# Design review: a nanobody against a Megamonas tetratricopeptide repeat protein

A helical methionine stands out at this site on the tetratricopeptide repeat-containing protein from Megamonas: side chains from every CDR of the starting 117-residue nanobody gather around it. Nothing here is measured, and all structures and outcomes are computed predictions.

Target sequence: MFSFLKNLFGTNNNENSDNENIKKTIDTESLEKEFIQLKEQLSTSNDNNIIEILNKLGEVCTNLNKIDDAISYYEQSLKKQPTLGKASTDLLKLYNIKRKEASLAKDDNLIQFYLEKIDNLMKLNKETMKKSITY

Starting nanobody: EVQLVESGGGLVQPGGSLTLSCAASGFTVSDNIMAWYRQAPGKKRELVAFINSLGKTNYMDSVKGRFTISRDNAKNSVYLQMNSLRAEDTAVYYCAAYIFSPGPPSWGQGTLVTVSS

The predicted pose of the binder on its target:
Amino acid sequence: MFSFLKNLFGTNNNENSDNENIKKTIDTESLEKEFIQLKEQLSTSNDNNIIEILNKLGEVCTNLNKIDDAISYYEQSLKKQPTLGKASTDLLKLYNIKRKEASLAKDDNLIQFYLEKIDNLMKLNKETMKKSITY
Amino acid sequence: EVQLVESGGGLVQPGGSLTLSCAASGFTVSDNIMAWYRQAPGKKRELVAFINSLGKTNYMDSVKGRFTISRDNAKNSVYLQMNSLRAEDTAVYYCAAYIFSPGPPSWGQGTLVTVSS
């Protein structure tokens, strides 16, 4: 079943936290196995496959609640190929999660750090849009 | 099936206002980068404004202060409020969604805005 990861974050607007928590716990071992497999693939892949693998690593780390690792994989992906799709939108959400955590911790330097990350991603999105209008 | 349907275009005098609407189906507008582009006769399609999933907006310099992009998540729609319209704003306006990556955006079919005396 190739849609396994989608079930961890819910694929619709109807979220039930009790069911989602039980489902996340059960699926964690499968996600950790997939992470190991993706890391192996990354070490042996060519440039074209690397971007896809990095995006999958970002998604798997997000589902495992490994937010810093997810950010790193999506940043690597966008450095190799700037895009406006899922990698970019997921990275934006992850930056905002870190900014909110910094706000709860009252860590002003970290708040500013992630605000700058968000602003820089927006600048990258604008540049990417300008280059892609010939599509 | 992903669909974007623009509406609200028309003929307006210089200095006038129009609101363009983009009704989306097949995906969630607030999860994606949404943009308005325009294409004047004989020119390339150019970015006008965009809104990201956090609701942050950006505009081309020539429309800053005159145009406002917004969205209504309950209606799954994106809007472009155009004020103080000028002749150079005459174009076909397209709604765009960046749903899949990499690849081109999903486009609507466009709505014509004509600014003329």
């Amino acid at each position: 079943m190739f849609s396994f990861l989608k079930n961890l974050f819910g694929t619709n607007n109807n979220e039930n936290s009790d069911n989602e928590n039980i489902k996340k716990t059960i699926d964690t071992e499968s996600l950790e196995k997939e992470f190991i497999q993706l890391k192996e693939q990354l070490s042996t892949s060519n440039d074209n496959n690397i971007i896809e693998i990095l995006n999958k690593l970002g998604e798997v780390c997000t589902n495992l609640n490994k937010i810093d690792d997810a950010i790193s994989y999506y940043e690597q992906s966008l450095k190799k190929q700037p895009t406006l799709g899922k990698a970019s939108t997921d990275l934006l959400k992850l930056y905002n999660i870190k900014r909110k955590e910094a706000s709860l911790a009252k860590d002003d330097n970290l708040i500013q750090f992630y605000l700058e990350k968000i602003d820089n991603l927006m600048k990258l999105n604008k540049e990417t849009m300008k280059k892609s209008i010939t599509y | 099936e992903v669909q974007l349907v623009e509406s609200g275009g028309g003929l307006v005098q210089p200095g006038g206002s129009l609101t363009l609407s983009c009704a989306a189906s097949g995906f969630t507008v607030s999860d994606n980068i949404m943009a308005w582009y325009r294409q004047a006769p004989g020119k390339k399609r150019e970015l006008v404004a965009f809104i990201n999933s956090l609701g942050k907006t950006n505009y081309m310099d020539s429309v800053k202060g005159r145009f406002t992009i917004s969205r209504d998540n309950a209606k799954n729609s994106v809007y472009l409020q155009m004020n103080s319209l000028r002749a150079e704003d005459t174009a076909v306006y397209y709604c765009a969604a960046y749903i899949f990556s990499p690849g081109p955006p999903s486009w609507g079919q466009g709505t014509l805005v004509t600014v003329s005396s």

That methionine is target M129. Numbering runs sequentially along each chain rather than by an antibody scheme. Every mutation is in the binder, and each variant is built on and compared with the baseline, the best design so far.

## 1. L54->H

Predicted affinity (L54->H): a large decline from the baseline. In CDR2, L54 rests against target L92, N96 and I118, whereas the histidine variant has no reliable pose. A polar ring probably suits this largely nonpolar patch poorly, and leucine stays.

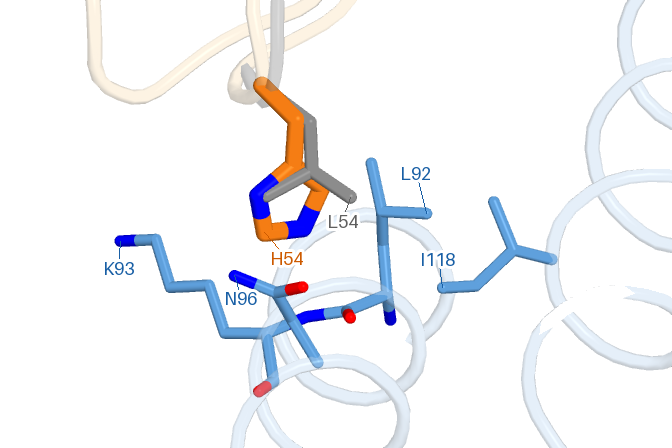
L54->H laid onto the earlier design's pose, with the old side chain gray, the new one orange and target L92, K93, N96 and I118 blue. Here and below, any dashes link polar atoms that lie close in one sampled model; a bond that most other predictions lack is treated as absent in the text.

## 2. Y98->I

Once Y98->I is made, the binder is predicted to grip far more loosely than the baseline does. The CDR3 tyrosine lies across target L84 and M129; with isoleucine, the complex cannot be placed confidently. A shorter, branched side chain may be a poor substitute for the flat ring. Tyrosine remains.

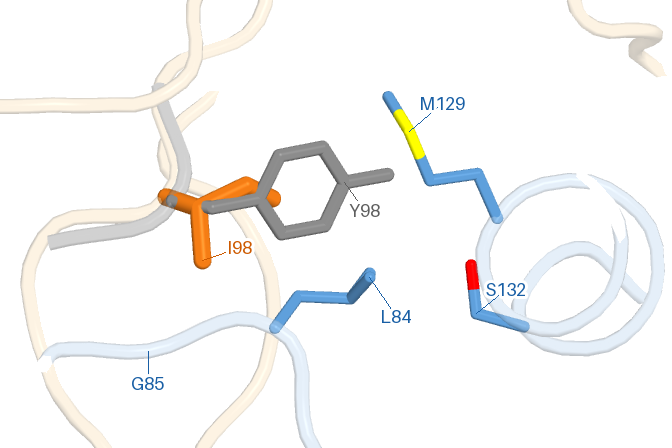
Y98->I beside target L84, G85, M129 and S132.

## 3. D31->Q

Against the target, the D31->Q variant is predicted to perform far worse than the baseline. D31 in CDR1 forms a salt bridge with target K93, which neutral glutamine cannot reproduce. That may contribute, but the variant gives no dependable pose to confirm it. Aspartate is kept.

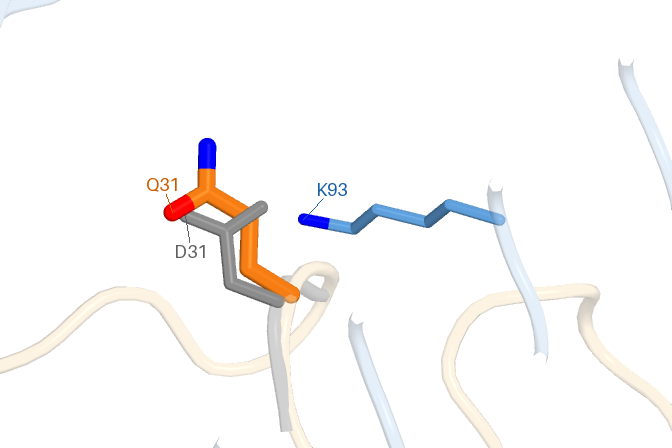
D31->Q overlaid on the earlier design's pose, near target K93.

## 4. K56->Y

Predicted affinity (K56->Y): an improvement over the baseline. Both residues at this CDR2 position touch target I118 and M122, and binder N52 now reaches M122 too. A broader end group plausibly covers these hydrophobic residues better than lysine does. Y56 joins the baseline.

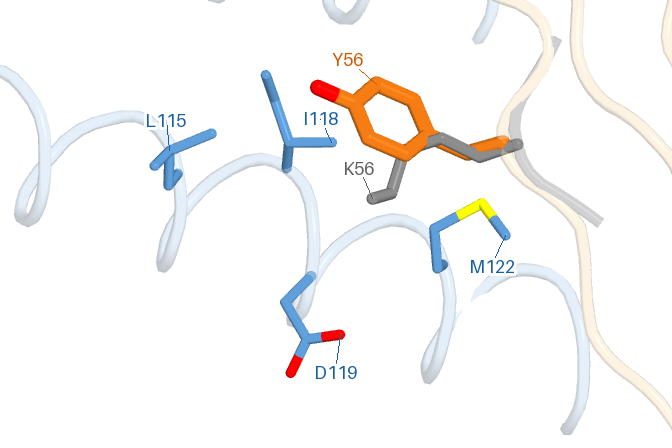
K56->Y with target L115, I118, D119 and M122.

## 5. N58->D

With N58->D, the binder is expected to hold the target more tightly than the baseline does. N58 in CDR2 leans on target K126 and hydrogen-bonds to it. Aspartate keeps the packing and forms a salt bridge, so the likely benefit is complementary charge with almost no change in shape. D58 is carried forward.

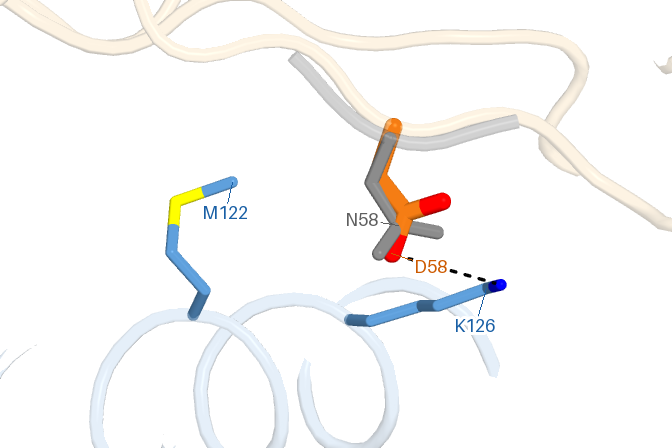
N58->D beside target M122 and K126.

## 6. F50->Y and N52->P

The variant with F50->Y and N52->P is predicted to fare far worse than the baseline. In CDR2, F50 contacts target M122, N125, K126 and M129, while N52 touches target L92 and M122. No trustworthy pose emerges after mutation. A buried hydroxyl or a proline-distorted loop could be responsible, and neither mutation is kept.

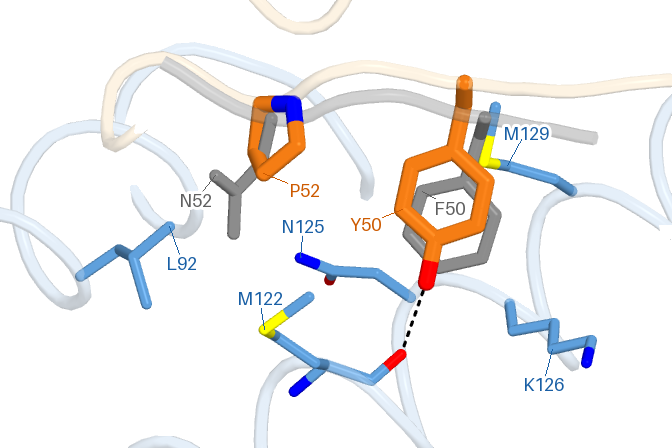
F50->Y and N52->P among target L92, M122, N125, K126 and M129.

## 7. F50->E and Y98->R

Predicted affinity (F50->E with Y98->R): a steep decline from the baseline. Both original rings touch target M129, and the variant's placement is uncertain. Putting charges against this nonpolar surface is probably costly, though the two effects cannot be separated. Both rings stay.

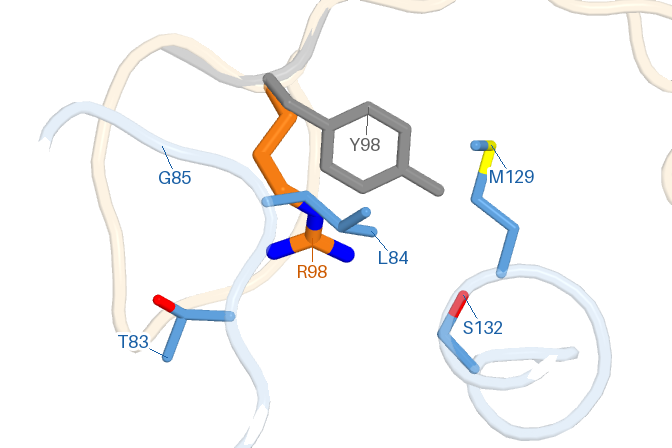
Y98->R overlaid on the earlier design's pose, with target T83, L84, G85, M129 and S132.

## 8. L54->N and Y98->W

Once L54->N and Y98->W are made, the modelled grip is looser than the baseline's. Tryptophan still covers target L84 and M129, while asparagine keeps target L92 but loses N96. Elsewhere, binder I33, K44 and F50 part from target N125, Y135 and M122, respectively. Either added polarity at 54 or extra bulk at 98 could unsettle the fit. The pair is dropped.

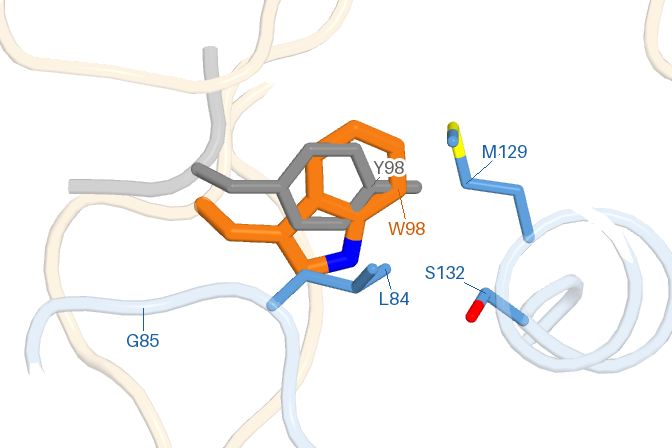
Y98->W beside target L84, G85, M129 and S132.

## 9. N32->R and Y98->L

The variant combining N32->R and Y98->L performs far worse than the baseline in the predictions. N32 in CDR1 only grazes target T89, and arginine finds no lasting partner. Leucine retains target L84 and M129, but binder S101 loses its packing against target G85 and its hydrogen bonds to the L84 and G85 backbone. The tyrosine may help position CDR3, although arginine could share the blame. Neither is adopted.

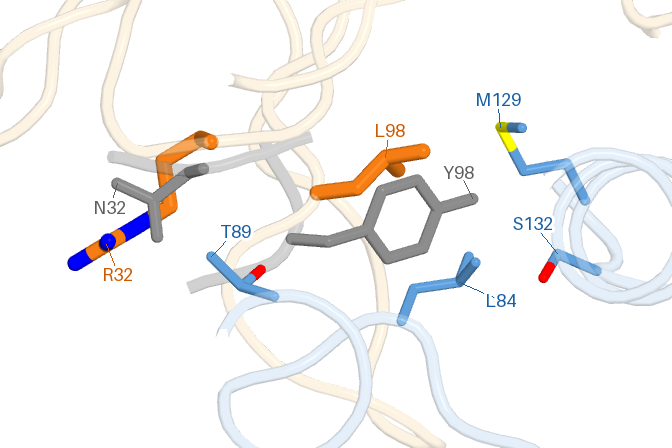
Y98->L and N32->R with target L84, T89, M129 and S132.

## 10. F50->M and D58->I

Predicted affinity (F50->M with D58->I): a large drop from the baseline. Of the ring's target partners, methionine keeps only M129. Isoleucine touches target M122 and K126 but forfeits the salt bridge, and binder I33 loses target N125 and M129. A salt bridge gained between binder D31 and target K93 apparently cannot compensate. The baseline stands.

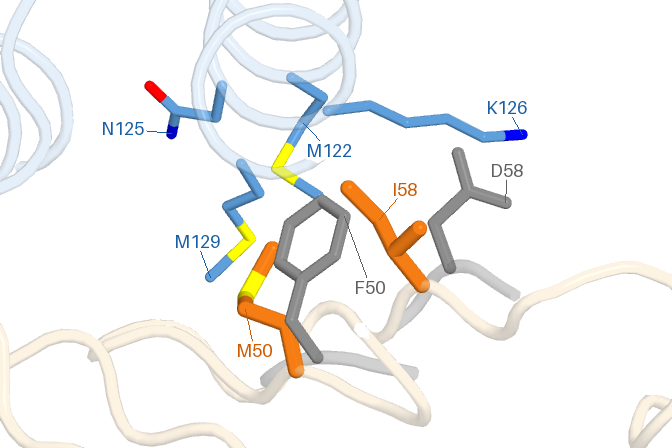
F50->M and D58->I along target M122, N125, K126 and M129.

## 11. D31->S and S101->F

After D31->S and S101->F, the binder is expected to hold on far more weakly than the baseline does. In this baseline D31 merely brushes target T89, and serine makes no consistent contact. In CDR3, phenylalanine lies against target L84 and G85 but lacks the hydroxyl with which S101 bonds to their backbone. Losing those bonds is a plausible cause, though it is not isolated. Both mutations are discarded.

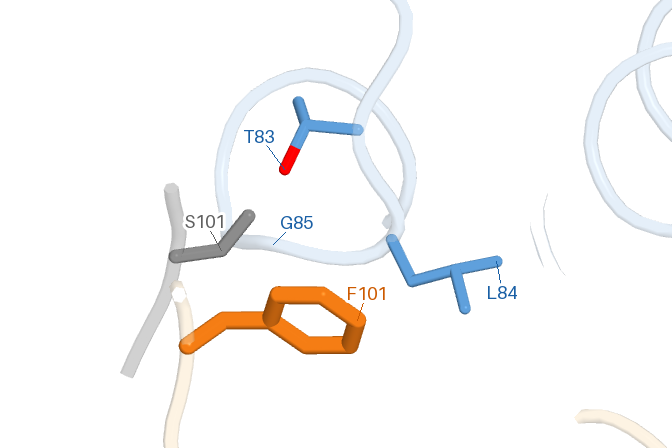
S101->F beside target T83, L84 and G85.

## 12. D58->N and Y98->V

Against the target, the variant with D58->N and Y98->V is computed to do far worse than the baseline. The salt bridge to target K126 reverts to a hydrogen bond, and valine reaches target L84 but not M129. Variant 5 suggests that the reversion carries a cost, and the missing ring probably adds to it. D58 and Y98 remain.

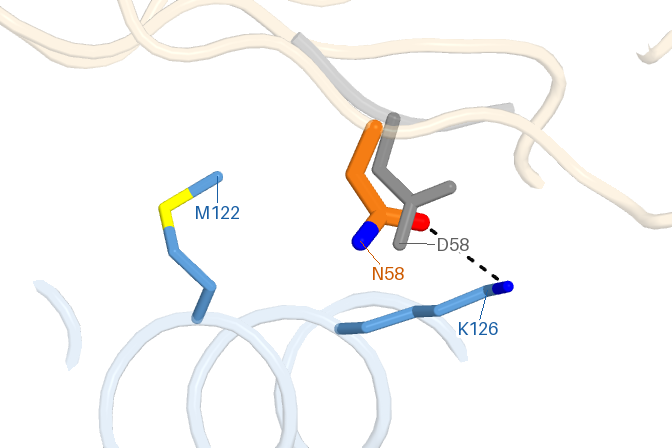
D58->N with target M122 and K126.

## 13. L54->G

Predicted affinity (L54->G): a decline from the baseline. Leucine sits against target L92 and N96, while glycine scarcely reaches L92. Binder Y56 picks up contact with L92 and a hydrogen bond to N96, perhaps cushioning the loss of hydrophobic packing. Leucine is retained.

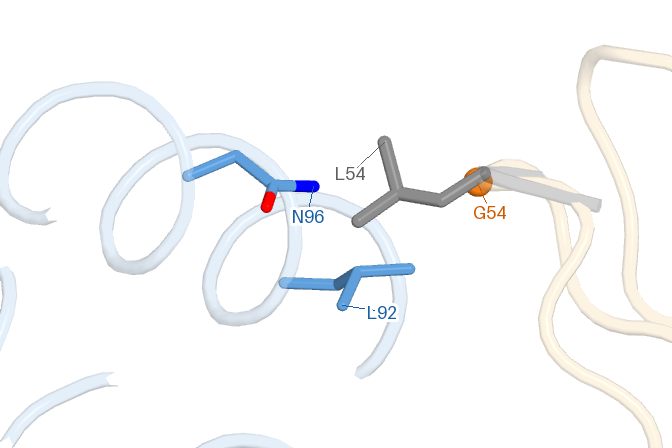
L54->G near target L92 and N96.

## 14. F50->W

Once F50->W is made, the binder is predicted to grip about as tightly as the baseline does. Tryptophan covers the same target residues, M122, N125, K126 and M129, suggesting room for a larger ring. Elsewhere, gains and losses seem to cancel: binder D31 pairs with target K93, for example, while binder N52 leaves target M122. The baseline keeps F50.

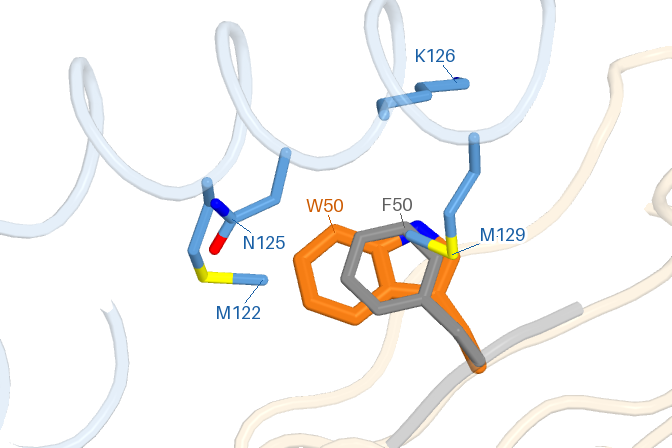
F50->W along target M122, N125, K126 and M129.

## 15. I33->L and Y56->R

The variant with I33->L and Y56->R is predicted to perform better than the baseline. Leucine in CDR1 meets target L84, N125 and M129, as isoleucine does. Arginine preserves contact with target I118 and M122 and adds a salt bridge to D119. The backbone of binder I99 gains a hydrogen bond to that of target K86, and the backbone of binder S101 gains one to target N55. The new charge pair is a reasonable explanation, but neither mutation is tested alone. Both are kept.

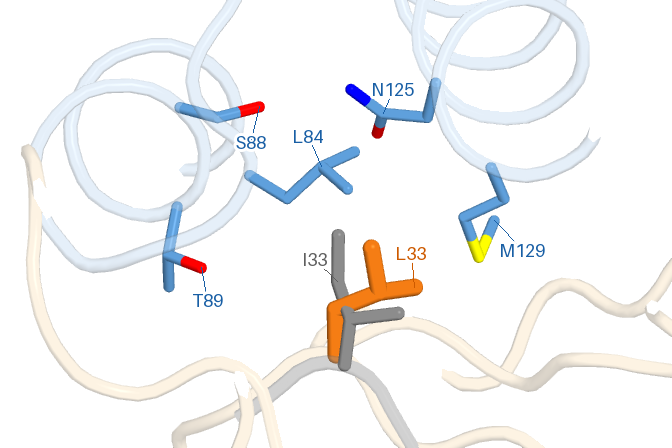
I33->L among target L84, S88, T89, N125 and M129.

## The final design and what the target wants

Variant 15 is the best overall. It differs from the start by I33->L, K56->R and N58->D, is predicted to bind far better, and has a confidently modelled interface.

Final nanobody: EVQLVESGGGLVQPGGSLTLSCAASGFTVSDNLMAWYRQAPGKKRELVAFINSLGRTDYMDSVKGRFTISRDNAKNSVYLQMNSLRAEDTAVYYCAAYIFSPGPPSWGQGTLVTVSS

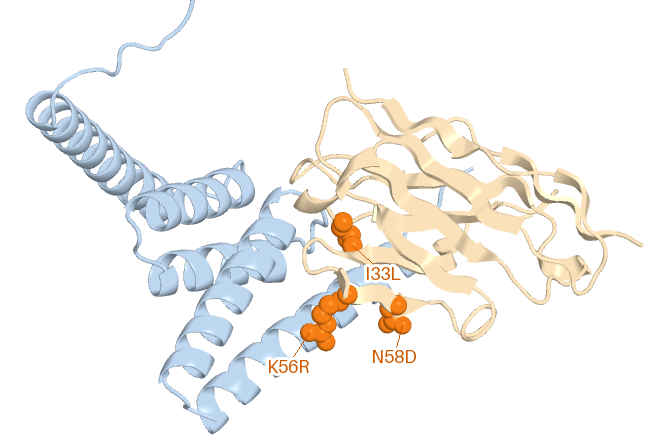
The whole final complex, with the target pale blue, the binder pale orange and the side chains that differ from the start as orange spheres.

The predictions favor hydrophobic cover over target L84, M122 and M129, supplied by an aliphatic residue at binder position 33, phenylalanine or tryptophan at 50, and tyrosine at 98. Leucine at binder position 54 extends that cover to target L92 and I118.

Around this core they favor matched polar groups: aspartate at 58 for target K126, and serine at 101 for the target backbone around G85. At 56, tyrosine outperforms lysine against target I118 and M122, and arginine, which also reaches target D119, does better still when paired with binder L33.

They argue against shrinking or charging the aromatic positions, putting polar residues or glycine at 54, and removing the charge at 58 or 31. Proline at 52, arginine at 32 and a bulky ring at 101 also look unfavorable, though each is seen only alongside another mutation.